An arginine on a loop, beside a helical surface rich in acidic side chains, marks this site on a bacterial DUF4440 domain-containing protein. Our binder is an antibody Fv.

Target: MSGAGLPADAALAAGLEVLERALHAPAVRADPERLDALLDEDFSEIGSSGQCYGRDAALQEIPLERAQVLIESEQYAVWLLADGLAQVRYRSRHYLDGQPQGWVLRSSLWRRHGDGWRMLFHQGTPEAR

Starting design: VH: EVQLVESGGGLIQPGGSLRLSCAASGFKFRVYPMSWVRQAPGKGLEWVSVIFISGETHYADSVKGRFTISRDNSKNTLYLQMSSLRAEDTAVYYCARTHQYAFEYWGQGTMVTVSS VL: DIQMTQSPFTLSASVGDRVTITCRASQSIGNFLNWYQQKPGKAPKLLIYANDNLQSGVPSRFSGSESGTDFTLTISSLQPEDFATYYCQQGYTYPWTFGQGTKVEIK

Co-folded model of the target and the binder:
Amino acid sequence: MSGAGLPADAALAAGLEVLERALHAPAVRADPERLDALLDEDFSEIGSSGQCYGRDAALQEIPLERAQVLIESEQYAVWLLADGLAQVRYRSRHYLDGQPQGWVLRSSLWRRHGDGWRMLFHQGTPEAR
Amino acid sequence: EVQLVESGGGLIQPGGSLRLSCAASGFKFRVYPMSWVRQAPGKGLEWVSVIFISGETHYADSVKGRFTISRDNSKNTLYLQMSSLRAEDTAVYYCARTHQYAFEYWGQGTMVTVSS
Amino acid sequence: DIQMTQSPFTLSASVGDRVTITCRASQSIGNFLNWYQQKPGKAPKLLIYANDNLQSGVPSRFSGSESGTDFTLTISSLQPEDFATYYCQQGYTYPWTFGQGTKVEIK
């Protein structure tokens, strides 16, 4: 696989980590317009439970979360897979009403959209013990 | 800067039909659920219907089967098709942007009068 | 259906008074309780959502609280612009329902 899966340069990696973290911020998650701006028109995800969600479901349900949903994330790595396509890998956990949940390994695909990027795909897998 | 402007109200006989419209501006219409809420003259508020961005709809029991909520995202417009109208449907009808199960912003309302 | 019972129906108060309005839900609704203000001839305005969160632009003299299925809207120091009718509304289950309203009048 030549050229695919290379580490992103520092500027791209930092930029995509900022965008990924924006989707974790409670203020962004509560705001349908900010969410809409970060999600690709073909966005889909597979949740850590194994359930699949489309774009409209995400835009409808994420803002309905309670104010006590906080997300902690770490161990970011960013890979450039093709021109205009990148993968962000990291782990995260949610705090529900102040109670930490288990760690989840995350993989997101970001696709270029104009001068910026939008999340095309997200998948979570519960971290092994 | 959020603006919601209802129209289409008027006087109608029982059994008649009307279509209400709500023109939205100042926000990205397609990403918000939208509701109709009504208020009979001198009375309290009554939720009528909601439409979610998925197209999912819910109705108050008093209007179920007679009213249809719909939206046209390309025109930033919410609709309420009312049929088999009754005297108890007489009210000011408000269009409301719905967020987190609350009615955040409201239009000025349009009056529907159903009289025999 | 969840019935929302407001009390009192009418309340007379003076500028500067602390005003409380109660809304009782006929069953548990969690924090899915919202408060609205309506002045004569005007559309309602959202004041508080999810029991105790102030909507943007609403003065801090307004607050919400709960005890079980009893919800209270408090105006800590009544102002001339606060004379209006107040409604609670539950968003927990369909049909979404409002209380009957509480009219706050000048004494």
């Amino acid at each position: 696989m030549s050229g695919a899966g290379l580490p992103a340069d520092a500027a791209l990696a930092a930029g995509l980590e900022v965008l990924e973290r924006a989707l974790h911020a409670p203020a962004v998650r509560a705001d349908p317009e900010r969410l809409d701006a970060l999600l690709d028109e073909d966005f889909s995800e597979i949740g850590s439970s194994g359930q699949c969600y489309g774009r409209d479901a995400a835009l409808q349900e994420i803002p309905l979360e309670r104010a006590q949903v906080l997300i902690e994330s770490e161990q970011y790595a960013v890979w450039l897979l093709a021109d205009g396509l990148a993968q962000v890998r990291y782990r995260s956990r949610h705090y529900l009403d102040g109670q930490p949940q288990g760690w989840v390994l995350r993989s997101s695909l970001w696709r270029r959209h104009g001068d910026g990027w939008r999340m095309l795909f997200h998948q979570g897998t519960p971290e092994a013990r | 800067e959020v603006q919601l402007v209802e129209s289409g109200g008027g006087l109608i006989q029982p059994g008649g039909s009307l279509r209400l419209s709500c023109a939205a501006s100042g926000f990205k219409f397609r990403v918000y659920p939208m509701s109709w809420v009504r208020q009979a003259p001198g009375k309290g508020l009554e939720w009528v219907s909601v439409i979610f961005i998925s197209g999912e709809t819910h109705y108050a029991d008093s209007v179920k089967g007679r009213f249809t909520i719909s939206r046209d995202n390309s025109k930033n417009t919410l609709y309420l098709q009312m049929s088999s109208l009754r005297a108890e449907d007489t009210a000011v009808y408000y269009c409301a942007r719905t967020h987190q199960y609350a009615f955040e912003y409201w239009g000025q309302g349009t009056m529907v009068t159903v009289s025999s | 259906d969840i019935q929302m019972t407001q009390s009192p129906f009418t309340l007379s108060a003076s500028v500067g008074d602390r005003v409380t309005i109660t809304c009782r839900a006929s069953q548990s609704i969690g924090n899915f309780l919202n408060w609205y203000q309506q002045k004569p001839g005007k559309a309602p305005k959202l004041l508080i959502y999810a029991n105790d969160n102030l909507q943007s632009g609403v003065p801090s003299r307004f607050s919400g609280s709960e005890s079980g299925t009893d919800f209270t809207l408090t105006i800590s120091s009544l102002q001339p612009e606060d004379f209006a009718t107040y409604y609670c509304q539950q968003g927990y289950t369909y049909p979404w329902t409002f209380g009957q309203g509480t009219k706050v009048e000048i004494k």

Every structure and outcome here is computed, and none has been confirmed by experiment. Numbering runs sequentially along each chain. Binder residues are labelled VH or VL, and unlabelled ones belong to the target.

In CDR-H2, VH Phe52 rests against Gln60, and VH Ile53 against Asp56, Leu59 and Gln60. Say we put asparagine in place of VH Phe52 and aspartate in place of VH Ile53. Gain, loss, or no real change?

Result: A large predicted loss, with no reliable pose for the complex. Two hydrophobic side chains are gone, and the new acid may repel Asp56.

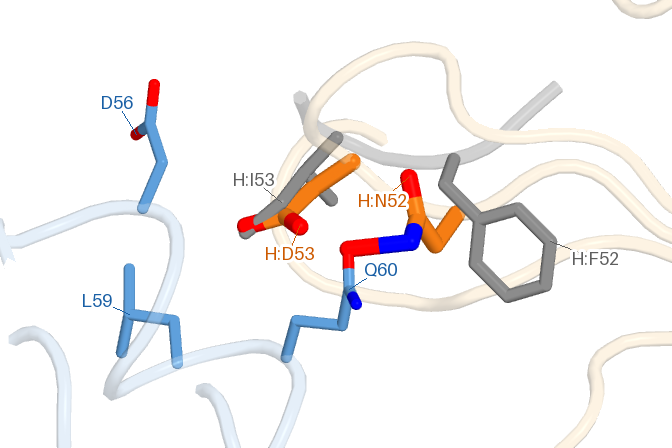
VH Asn52 and VH Asp53 near Asp56, Leu59 and Gln60, with old side chains gray, new ones orange and target residues blue. In every panel, a dashed line is a polar contact in that particular model; the text follows the consensus of the predictions, so the two can differ.

VH Ser54 hydrogen-bonds to Gln60, which VH Glu56 only grazes. Are phenylalanine in place of VH Ser54 and histidine in place of VH Glu56 likely to hurt?

Result: Yes, predicted binding falls sharply, and no dependable pose emerges. Trading a small hydroxyl for a bulky ring may contribute.

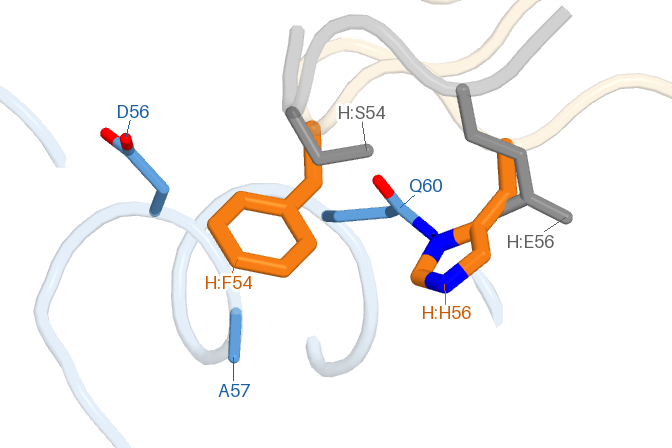
VH Phe54 and VH His56 with Asp56, Ala57 and Gln60.

VH Arg30 in CDR-H1 forms a salt bridge with Asp36, though it lies near the positive Arg55. VL Phe32 in CDR-L1 leans on Arg66. Is a mutant with glutamine in place of VH Arg30 and leucine in place of VL Phe32 worth pursuing?

Result: No, it is expected to bind far worse. Its pose is uncertain, but glutamine cannot keep the salt bridge, and leucine offers Arg66 no aromatic face.

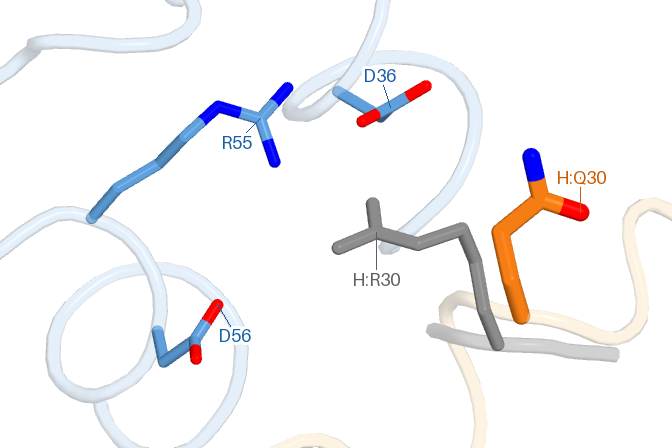
Glutamine in place of VH Arg30, with Asp36, Arg55 and Asp56.

VH Lys28 lies against Glu33 and salt-bridges Asp36, while VL Asn31 just reaches Arg66. Say we put isoleucine in place of VH Lys28 and aspartate in place of VL Asn31. Gain, loss, or no real change?

Result: A large predicted gain, and both edits enter the best design so far. VH Ile28 gives up the salt bridge but contacts Glu33 and makes a backbone hydrogen bond to it. VL Asp31 forms a salt bridge with Arg66. Either change could account for the gain.

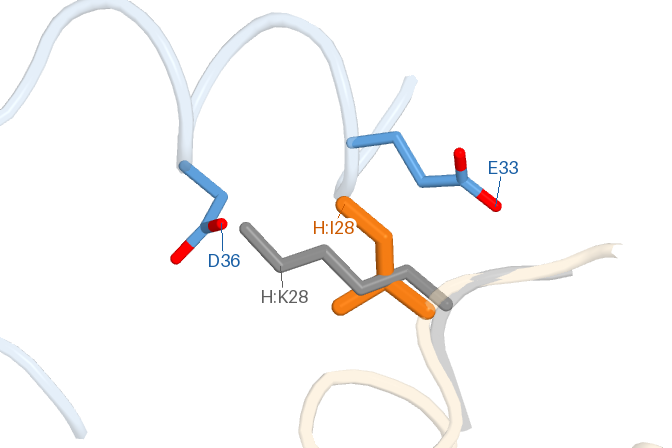
Isoleucine in place of VH Lys28, with Glu33 and Asp36.

VH Ile53 spans three helical residues, and VH Gln100 in CDR-H3 hydrogen-bonds to the Pro63 backbone. Would valine in place of VH Ile53 and arginine in place of VH Gln100 hurt?

Result: Yes, the prediction is far worse than for the best design so far. Without a trustworthy pose, contacts cannot tell us why.

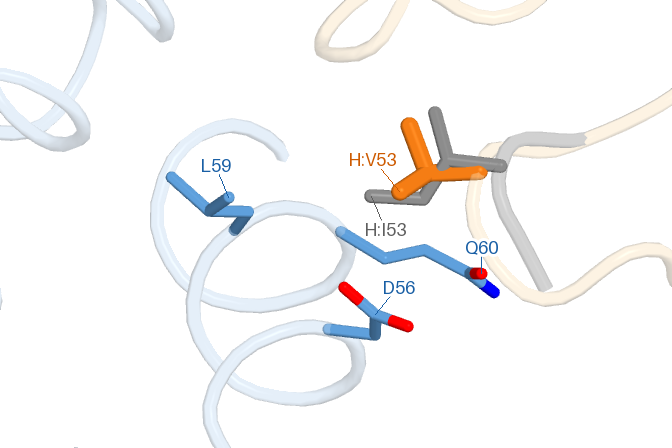
Valine in place of VH Ile53, with Asp56, Leu59 and Gln60.

VH Ile28 meets Glu33, and VH Ile53 meets Asp56, Leu59 and Gln60. Is leucine in place of VH Ile28, with valine in place of VH Ile53, worth pursuing?

Result: No, modelled binding is worse. VH Leu28 touches Glu33 and Asp36 but lacks the backbone hydrogen bond. VH Val53 keeps only Asp56, suggesting that isoleucine's extra carbon supplies useful reach.

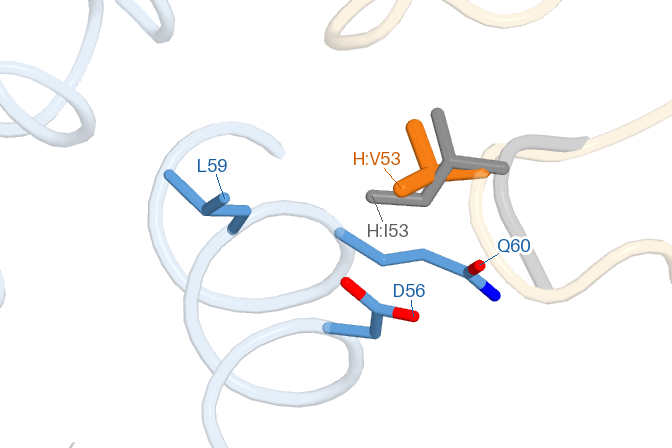
The edit to VH Val53, with Asp56, Leu59 and Gln60.

VH Tyr32 covers Pro32 and hydrogen-bonds to Glu33, while VL Phe32 contacts Arg66. Say we put arginine in place of VH Tyr32 and valine in place of VL Phe32. Gain, loss, or neither?

Result: A large predicted loss. VH Arg32 makes salt bridges with the target's Asp31 and Glu33, yet VH His99 loses Ala30 and Pro32, and VL Val32 hardly reaches Arg66. The new charge pairs apparently cannot repay the lost fit.

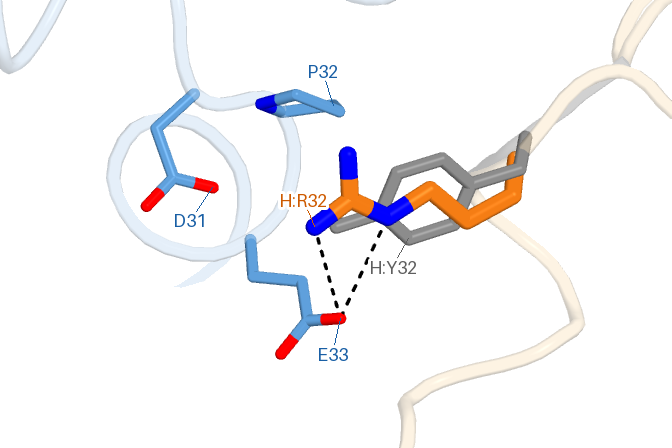
Arginine in place of VH Tyr32, with the target's Asp31, Pro32 and Glu33.

Recall that VH Arg30 pairs with Asp36 and VH Tyr32 bonds to Glu33. Are isoleucine in place of VH Arg30 and phenylalanine in place of VH Tyr32 likely to hurt?

Result: Yes, severely in the prediction, which yields no convincing pose. Both edits remove polar groups that probably hold these acids.

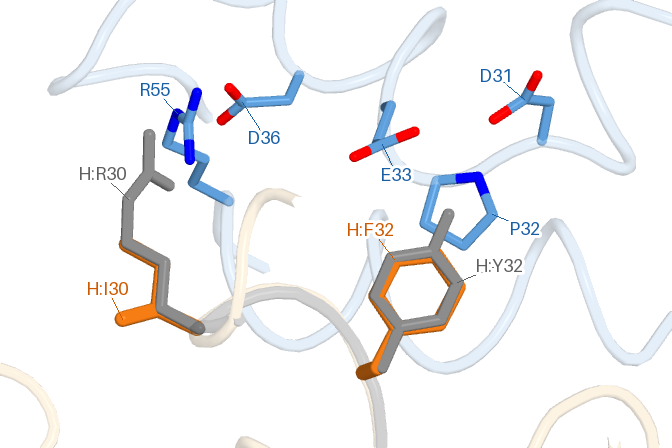
VH Ile30 and VH Phe32 with the target's Asp31, Pro32, Glu33, Asp36 and Arg55.

VH Tyr101 lies on Leu64, and VH Ile53 on the helix around Leu59. Is serine in place of VH Tyr101, with valine in place of VH Ile53, worth pursuing?

Result: No, computed binding is far worse. Valine again keeps only Asp56, and VH Ser101 leaves Leu64, merely brushing Arg66. The lost packing seems to outweigh a new hydrogen bond from VH Glu56 to Gln60.

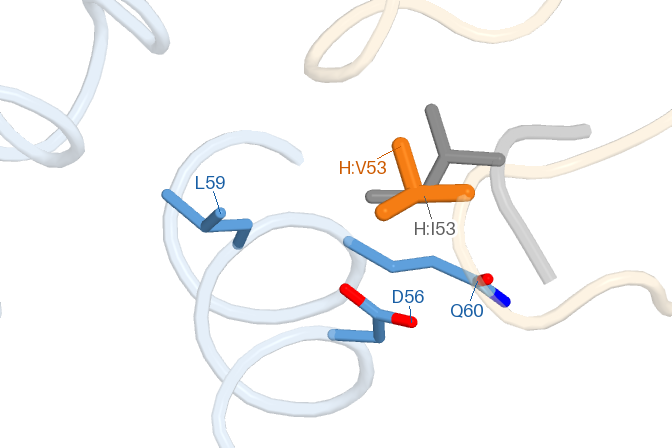
Valine in place of VH Ile53, beside Asp56, Leu59 and Gln60.

VH Ile28 sits against Glu33, which VH Arg97 scarcely contacts. Say we put aspartate in place of VH Ile28 and proline in place of VH Arg97. Gain, loss, or no real change?

Result: A large predicted loss, with the pose unresolved. Aspartate may be repelled by Glu33 and Asp36, and proline may distort the base of CDR-H3.

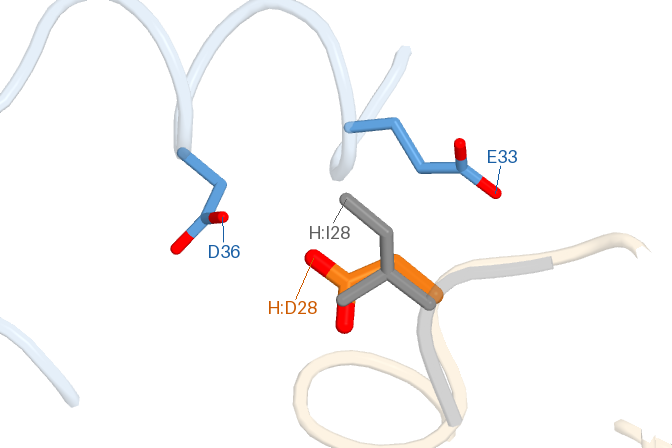
Aspartate in place of VH Ile28, laid onto the earlier design's pose, with Glu33 and Asp36.

VH Phe52 contacts Gln60, and VL Phe32 contacts Arg66. Is a mutant with leucine in place of VH Phe52 and tryptophan in place of VL Phe32 worth pursuing?

Result: Yes, it is predicted to bind better and becomes the best design so far. VH Leu52 retains Gln60, VL Trp32 covers both Leu64 and Arg66, and VH His99 picks up Pro63. The broader ring plausibly helps, though the two edits are not tested apart.

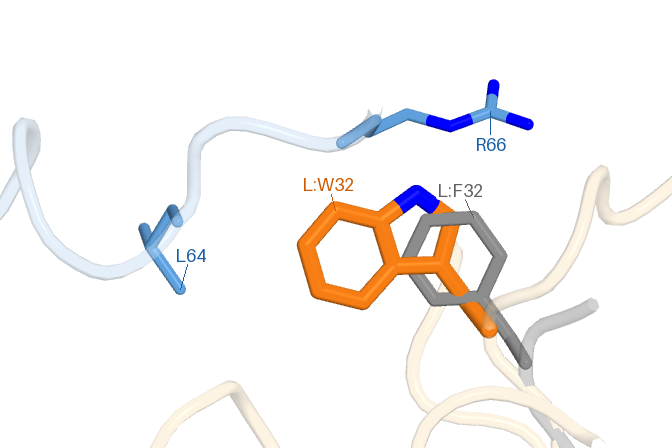
Tryptophan in place of VL Phe32, with Leu64 and Arg66.

VH Ser54 now only grazes Asp56, while VH Ile28 keeps its backbone bond to Glu33. Would valine in place of VH Ile28 and tyrosine in place of VH Ser54 hurt?

Result: Yes, expected binding drops greatly. VH Val28 touches Glu33 without that bond. VH Tyr54 lies along Asp56, Ala57 and Gln60, and VH Gln100 gains Leu64, so the contacts alone do not explain so large a loss.

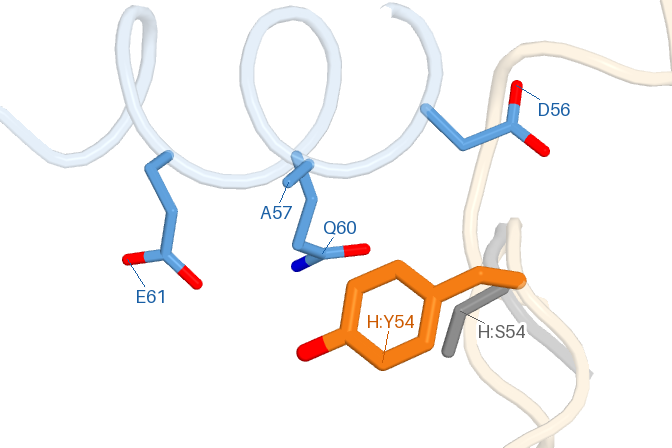
Tyrosine in place of VH Ser54, with Asp56, Ala57, Gln60 and Glu61.

VH Arg30 and VL Asp31 form salt bridges with Asp36 and Arg66, respectively. Is lysine in place of VH Arg30, with tyrosine in place of VL Asp31, worth pursuing?

Result: No, it is predicted to bind far worse. VH Lys30, though positive, hardly reaches Asp36. VL Tyr31 rests on Arg66, while VL Trp32 loses that contact. Losing both salt bridges is the likely cost.

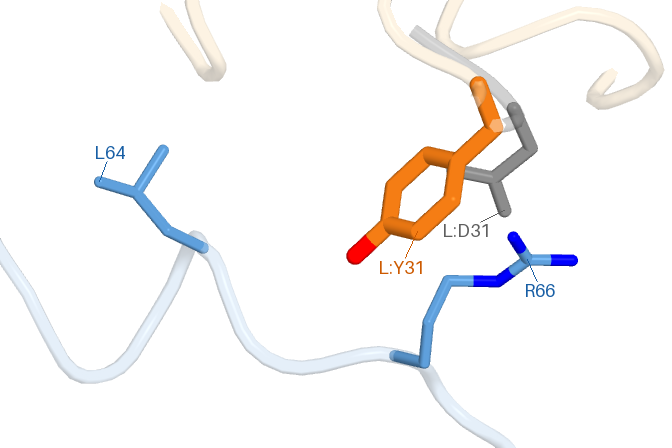
Tyrosine in place of VL Asp31, with Leu64 and Arg66.

VH His99 bonds to the Ala30 backbone and touches Pro32 and Pro63, while VH Gln100 bonds to the Pro63 backbone. Say we put tyrosine in place of VH His99 and arginine in place of VH Gln100. Gain, loss, or neither?

Result: A large predicted loss. Both hydrogen bonds survive, VH Tyr99 loses Pro63, and VH Arg100 adds Leu64. These small shifts explain little, although a positive charge near Arg66 might be unfavorable.

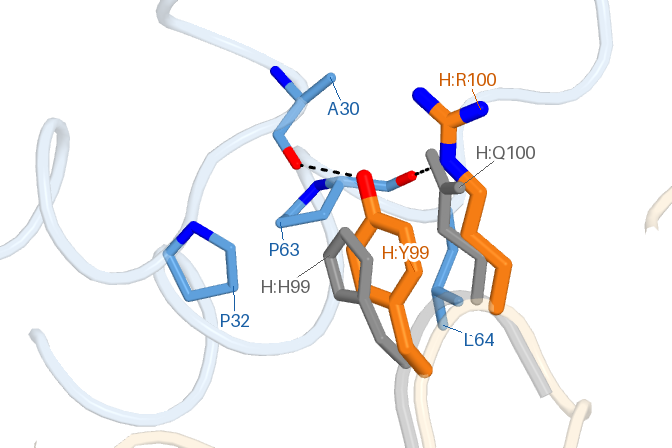
VH Tyr99 and VH Arg100 with Ala30, Pro32, Pro63 and Leu64.

VH Ser54 skims Asp56, and VH His99 contacts Ala30 and both prolines. Are glycine in place of VH Ser54 and tyrosine in place of VH His99 likely to hurt?

Result: No, predicted binding stays about the same, and neither edit is kept. Glycine still skims Asp56, tyrosine again keeps Ala30 and Pro32, and VH Gln100 gains a hydrogen bond to Arg66. Tyrosine's tolerance here casts suspicion on arginine in the previous mutant.

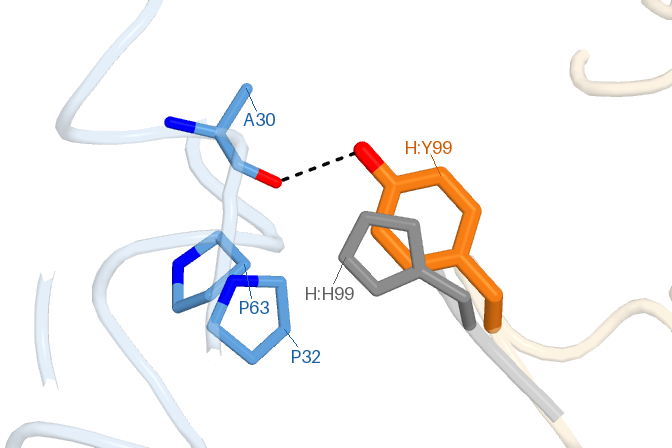
Tyrosine in place of VH His99, with Ala30, Pro32 and Pro63.

The overall best design carries VH Ile28, VH Leu52, VL Asp31 and VL Trp32. Its interface is confidently modelled, and it is predicted to bind far better than the start.

Final design: VH: EVQLVESGGGLIQPGGSLRLSCAASGFIFRVYPMSWVRQAPGKGLEWVSVILISGETHYADSVKGRFTISRDNSKNTLYLQMSSLRAEDTAVYYCARTHQYAFEYWGQGTMVTVSS VL: DIQMTQSPFTLSASVGDRVTITCRASQSIGDWLNWYQQKPGKAPKLLIYANDNLQSGVPSRFSGSESGTDFTLTISSLQPEDFATYYCQQGYTYPWTFGQGTKVEIK

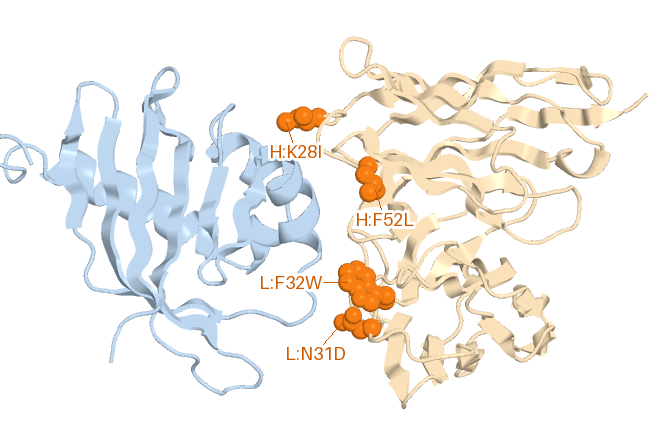
The final complex, with the target pale blue, the binder pale orange and side chains that differ from the start as orange spheres.

What does this target want? Since the edits come in pairs, individual preferences remain inferences. Around Arg66 and Leu64, the predictions favor an acid at VL 31 and broad aromatic rings at VL 32 and VH 101. Against Pro32, Glu33 and Asp36, they favor VH Ile28, VH Arg30 and VH Tyr32. The helix from Asp56 to Gln60 suits hydrophobic side chains at VH 52 and VH 53, particularly isoleucine at the latter, while VH 99 and VH 100 supply hydrogen bonds to the target's backbone.

The predictions disfavor mutants with acids facing the acidic helices, bulky rings at VH 54, arginine at VH 100, or smaller side chains at VH 53, VH 101 and VL 32.